# Side-chain replacements in a minibinder against a metal-binding protein

Target, a metal-binding protein: MHKDELLELHEQMVTIMEHFRNHETVDGSLFDPYDELDVDPSHVHKSKSEHKHAVFVLGNALANVMSEDEFSPAGRVGKRMKELADDAESKI

Starting binder: NLKSLKTIMKGLIKVIKSLEKVITDPELREEAREIIEVLEEEREFGEDPEESRKVIKDALKFLVKILKDVFKNN

Computed backbone of the complex, before any changes:
Amino acid sequence: MHKDELLELHEQMVTIMEHFRNHETVDGSLFDPYDELDVDPSHVHKSKSEHKHAVFVLGNALANVMSEDEFSPAGRVGKRMKELADDAESKI
Amino acid sequence: NLKSLKTIMKGLIKVIKSLEKVITDPELREEAREIIEVLEEEREFGEDPEESRKVIKDALKFLVKILKDVFKNN
Repeated sequence: MHKDELLELHEQMVTIMEHFRNHETVDGSLFDPYDELDVDPSHVHKSKSEHKHAVFVLGNALANVMSEDEFSPAGRVGKRMKELADDAESKI
Repeated sequence: NLKSLKTIMKGLIKVIKSLEKVITDPELREEAREIIEVLEEEREFGEDPEESRKVIKDALKFLVKILKDVFKNN
């Protein structure tokens, strides 16, 4: 995947996150792992690896929103996505 | 809040469509197409927020799987 395509993906995922933050009753602290990376789509000079890691962390955060307090039919799914995100980070 | 869930589904359709073009596993690419169709149908015709949440949950689960496939060659 080219960096420009990755940046567009990252931006699309941030749009989803912002919708959850602004329009749903969700625990905003679920996005803290993503926010703490301090990587967003406007950081066009950060590496492809940094943006890819941010996308995995954001994907896991989004899954936790659906699996936890507000949308959680089963917390097991969110835990599984967190494990996949951690695995991707360790494979750098 | 059904309207909010439909907005989320619209975003997921865009994300998964952009990834479908670069999926290397043909079975996973077919699954992505199926998920897009389910999301499009639920966004357009869905009236039950619990069903919409199940569809969104399944789509997010597969999104992480798709990302792993797309980025396995870096």

All structures were computed, and every statement about binding came from a prediction about the interface, not a measurement.

## The middle of helix 1 and the edge of helix 3

The first variant carried V15S in helix 1 and K61F in helix 3, and its predicted binding was weaker than that of the starting baseline. V15 had rested against target Q12 and M13, while K61 had no lasting contact. The variant could not be placed reliably, perhaps because serine gave up nonpolar contact.

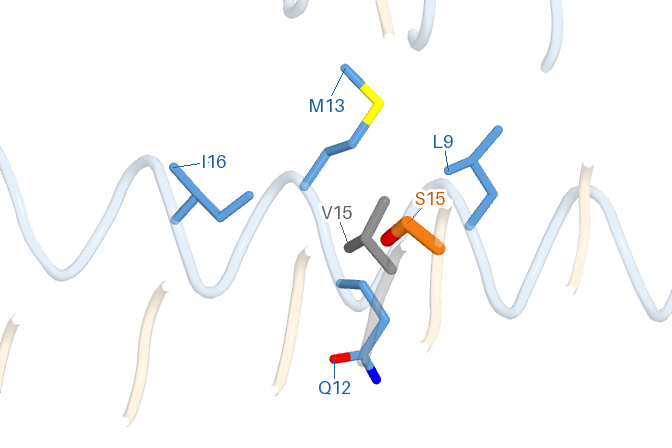
V15S near target L9, Q12, M13 and I16, with the old side chain gray, the new one orange and target residues blue. Only one of the repeated predictions is pictured each time, with dashes for its possible hydrogen bonds; the discussion ignores those that don't recur across predictions.

K57Y with K68T, both in helix 3, sharply reduced predicted binding. The lysines had only grazed target M66 and F56, respectively. The variant had no dependable pose, and such light contacts did not explain the loss.

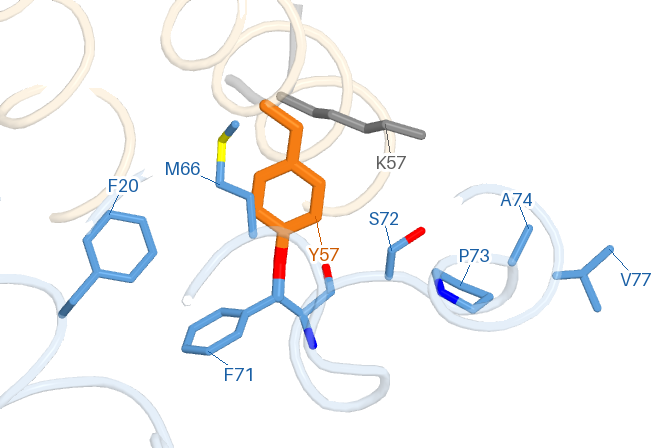
K57Y near target F20, M66 and F71.

Introduced into helix 1, S18T and V22F gave a greatly improved predicted affinity. S18 had brushed target L9 and Q12, whereas T18 hydrogen-bonded to Q12. V22 had scarcely reached target M1, whereas F22 lay against M1 and E5. A branched hydroxyl side chain and a longer-reaching ring plausibly firmed up these loose contacts, though their shares could not be separated. This variant became the baseline.

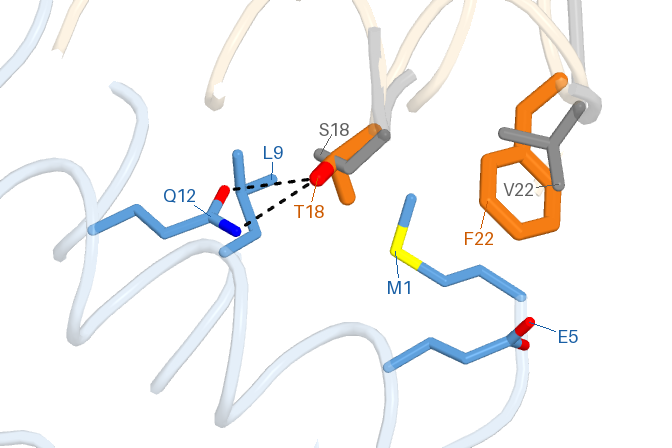
S18T and V22F with target M1, E5, L9 and Q12.

## Helix 3 beside target M66

The variant with R53Y and L63K, both in helix 3, was predicted to bind far more weakly than the baseline. Position 53 left target F71 for M66, where the tyrosine packed and hydrogen-bonded to the backbone. K63 pressed on target M13, which leucine had only skimmed, putting a charge beside a nonpolar residue. Binder S4 also lost its hydrogen bonds to target H19.

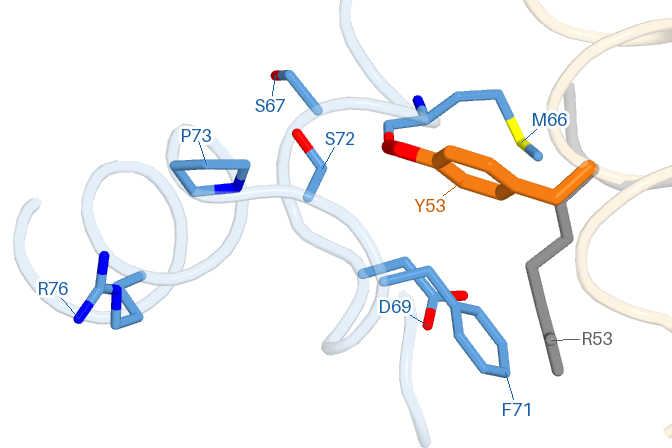
R53Y near target M66, S67 and F71.

V15L with R53Q cut predicted binding steeply. L15 added target L9 and I16 to valine's contacts, and Q53 moved from target F71 to M66. New contacts appeared elsewhere, but binder L60 left M66 and S4 again lost its bonds to target H19. The bulkier leucine may have shifted helix 1.

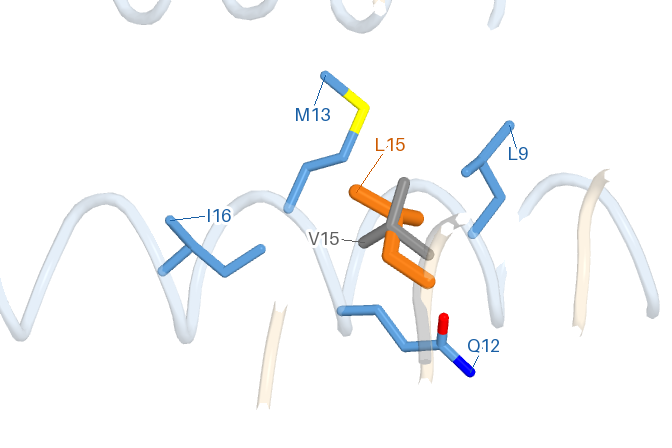
V15L among target L9, Q12, M13 and I16.

With F22L in helix 1 and I56F in helix 3, predicted affinity was severely compromised. L22 kept target M1 but no longer reached E5. F56 added target F20 to isoleucine's contact with M66, while binder L12 came off target I16. The new ring may have gained its contact at the expense of the fit nearby.

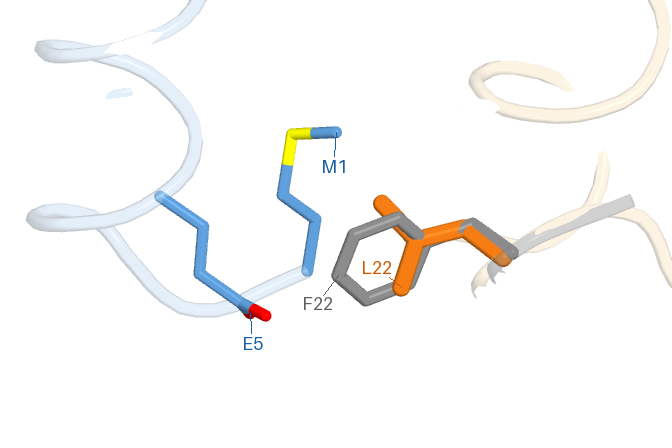
F22L beside target M1 and E5.

## The far end of helix 3

Next came L19V in helix 1 and F71W in helix 3, for which modelled binding was weaker than the baseline's. V19 still met target L9. W71 retained phenylalanine's contacts with target M1, L6, K52 and V55 and added L9. Binder L63 and V64 gained contacts, but L67 left target V55, suggesting that the larger ring displaced a neighbour.

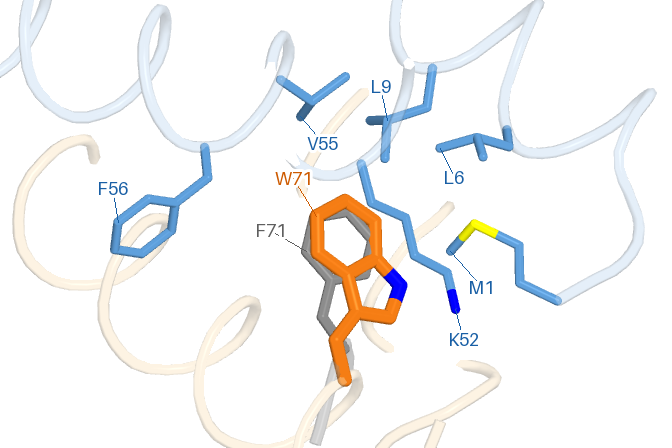
F71W among target M1, L6, L9, K52 and V55.

G11W in helix 1, together with F71H, greatly reduced predicted binding. Glycine had hardly met target I16, and tryptophan spread across Q12, T15 and I16. H71, however, kept only a faint contact with target K52. The smaller, more polar ring probably suited the greasy patch of M1, L6 and V55 poorly, although W11 may also have contributed.

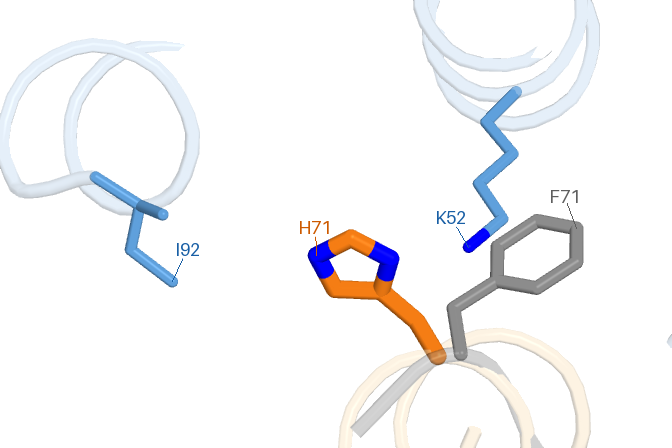
F71H near target K52 and I92, with the old binder laid onto the new pose.

K14R in helix 1 and V70M in helix 3 left the expected affinity much poorer. Arginine, like lysine, only brushed target Q12. M70 settled against target M1, which valine had just reached, while binder F71 lost target L6. Methionine may have crowded that corner.

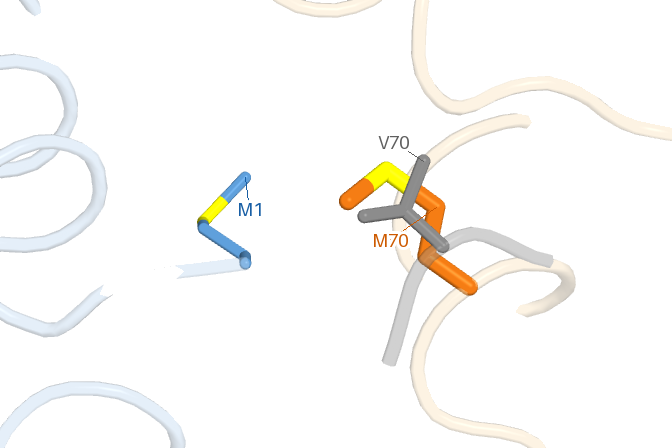
V70M beside target M1.

## Helix 1 and its partners on helix 3

The I8W and G11I variant was computed to bind far more weakly than the baseline. I8 had nestled against target H19 and F20, with G11 just short of I16. No trustworthy pose emerged, possibly because two enlarged side chains held helix 1 away from the target.

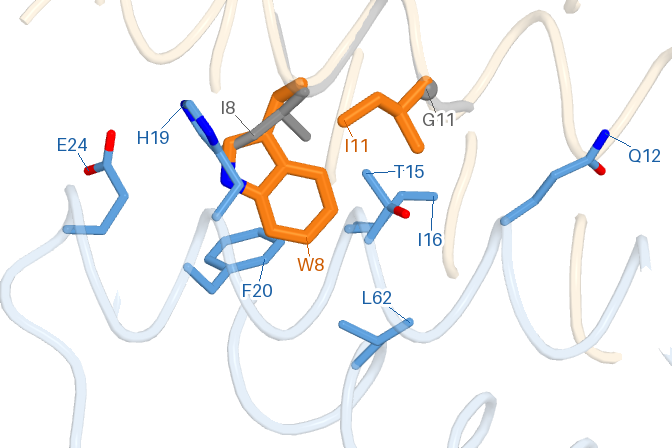
I8W and G11I near target I16, H19 and F20, with the variant laid onto the earlier design's pose.

K21T with R53F lowered predicted binding considerably. T21, in helix 1, gave up lysine's slight contact with target E5. F53 kept target F71 and added M66 and S72. Both replacements removed a positive charge facing an acidic target, which may have outweighed the added packing.

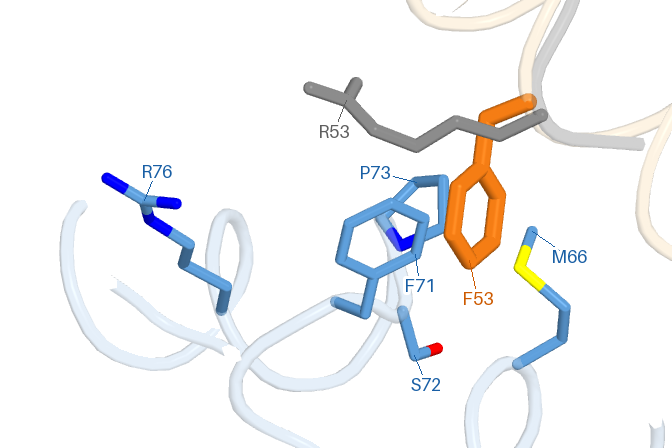
R53F against target M66, F71 and S72.

Introduced together, G11N and V15P gave an improved predicted affinity. N11 lightly touched target T15 and H19 as well as I16, and P15 kept valine's contacts with Q12 and M13. Binder K14 now leaned on target Q12, and V64 on G59. Proline usually strains a helix, so a small bend may have seated this one better, but neither replacement was tested alone. Both were carried into the new baseline.

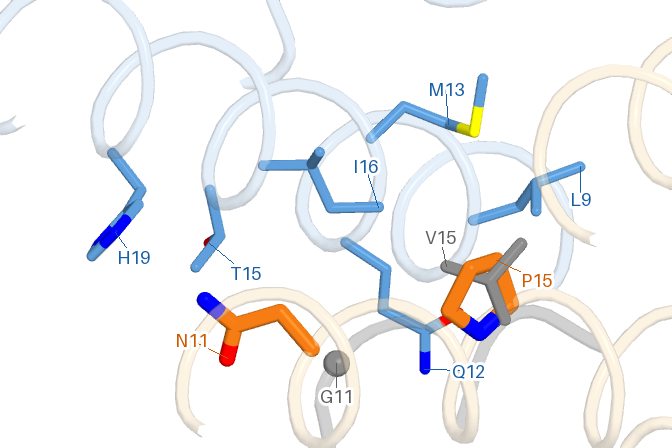
V15P and G11N with target Q12, M13, T15, I16 and H19.

For L19F with F22L, predicted binding fell far below the baseline's. F19 met target L9, as leucine had, so its extra bulk found no new partner. L22 again held target M1 without E5, and binder L60 lost target L62. Moving the ring one turn along the helix apparently could not replace its reach at position 22.

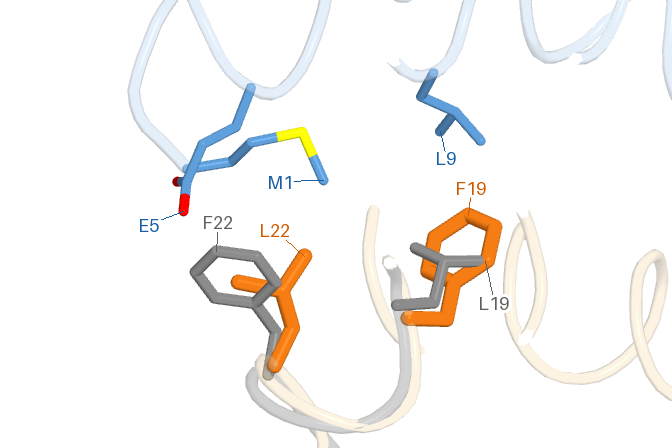
F22L and L19F near target M1, E5 and L9, with the old binder laid onto the new pose.

N11S with L19V reduced modelled binding. Serine kept the light contacts with target T15, I16 and H19, and valine stayed on L9, but binder S4 lost its hydrogen bonds to H19. The shorter side chains may have let helix 1 settle differently.

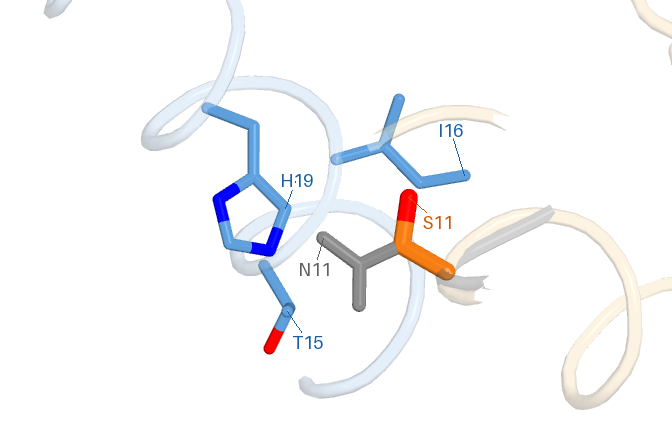
N11S near target T15, I16 and H19, with the old binder laid onto the new pose.

## Helix 3 and the chain ends

With N1Y in the N-terminal loop and I56A, predicted affinity was heavily compromised. Asparagine had no stable partner, whereas Y1 lay on target F71, S72 and P73 and hydrogen-bonded to the F71 backbone. Binder R53 gained a bond to the target M66 backbone. However, A56 retained little of isoleucine's contact with M66, and binder S4 lost its bond to target E24. The peripheral gains seemingly did not repay those losses.

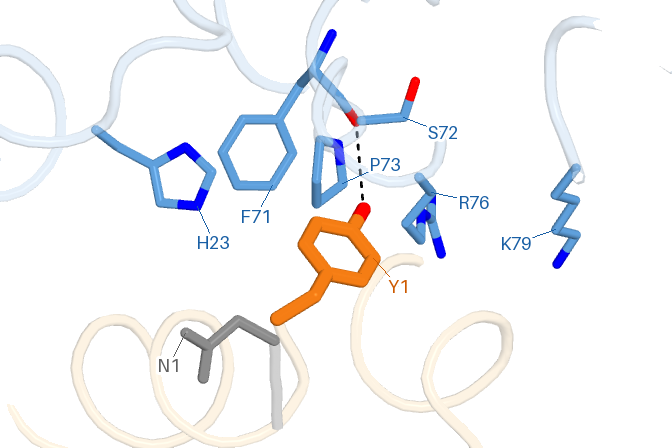
N1Y near target F71, S72 and P73.

The K57I and L60I variant was predicted to bind on par with the baseline and was not kept. I57 added target F71 to lysine's contact with M66, and I60 added A63 and M66 to leucine's contact with L62. Binder I56 moved from M66 to target F71, so the nonpolar packing may simply have been redistributed.

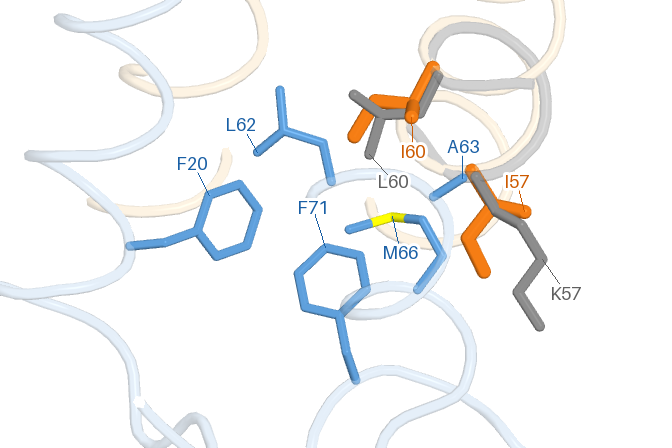
L60I and K57I with target L62, A63, M66 and F71.

F22L with V64I lessened predicted binding. L22 once more lacked target E5, and I64, in helix 3, kept target G59 but lost N60. Binder K21 lost its salt bridge to E5, and binder I56 left target M66 as K61 arrived there. Every variant containing F22L had fared worse, which pointed to a role for the ring without isolating it.

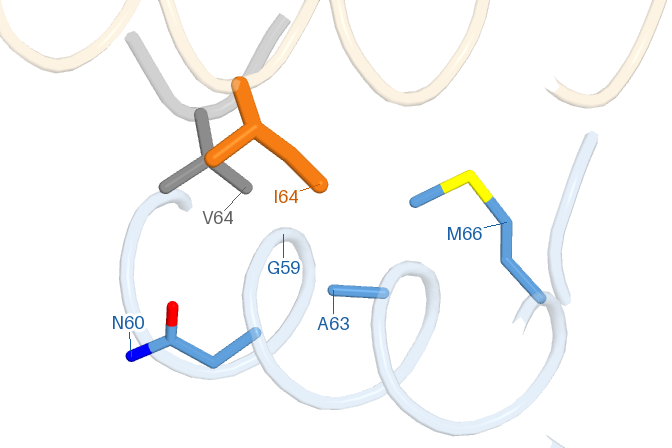
V64I near target G59, N60 and A63.

V64L, with N74Q in the C-terminal loop, gave an improved predicted affinity. L64 kept target G59 and N60 and extended to A63. N74 had only skimmed target M1 and K52, whereas the longer Q74 hydrogen-bonded to the M1 backbone. Extra reach plausibly helped at either site, and both replacements were kept.

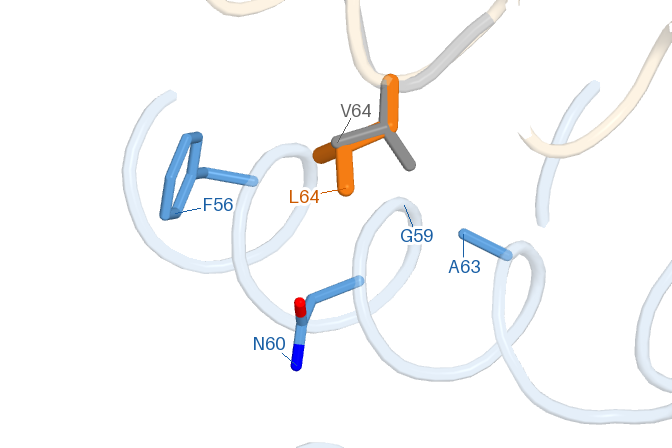
V64L near target G59, N60 and A63, with the old binder laid onto the new pose.

## The interface as a whole

That last variant was the best overall. It carried G11N, V15P, S18T, V22F, V64L and N74Q, had a confidently modelled interface, and was predicted to bind far better than the start.

Final binder: NLKSLKTIMKNLIKPIKTLEKFITDPELREEAREIIEVLEEEREFGEDPEESRKVIKDALKFLLKILKDVFKNQ

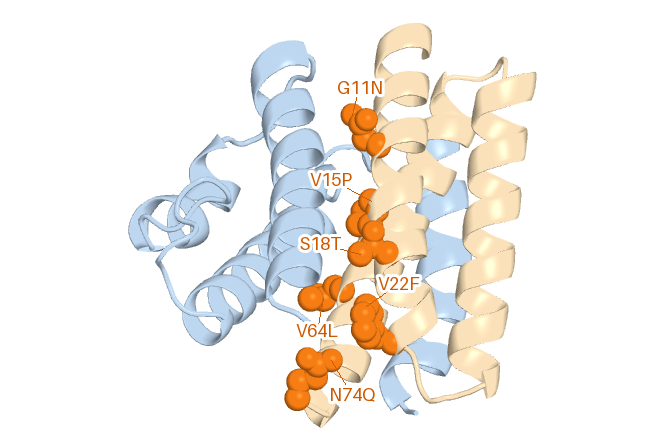
The final complex, with the target pale blue, the binder pale orange and side chains differing from the start as orange spheres.

Because replacements came in pairs, preferences at single positions remained inferences. On helix 1, the predictions favored a nonpolar face: I8 on target H19 and F20, L12 on I16, compact P15 on Q12 and I16, L19 on L9, and aromatic F22 on M1 and E5. Polar binder residues bordered it, with S4 hydrogen-bonded to target H19 and E24, T18 bonded to Q12, K21 paired with E5, and a modest asparagine at position 11.

On helix 3, they favored aliphatic side chains: I56 and L60 around target M66, L64 over G59 and A63, and L67 on M13 and V55. Binder F71 covered target M1, L6, L9 and K52. At either end, binder R53 formed a salt bridge with target E24 and Q74 reached the M1 backbone.

The predictions disfavored variants with bulky residues at binder positions 8 and 11, a smaller side chain at 22, or replacements of R53, I56 or F71. Added contacts often came with poorer predicted binding when established ones, such as the hydrogen bonds of binder S4, were lost.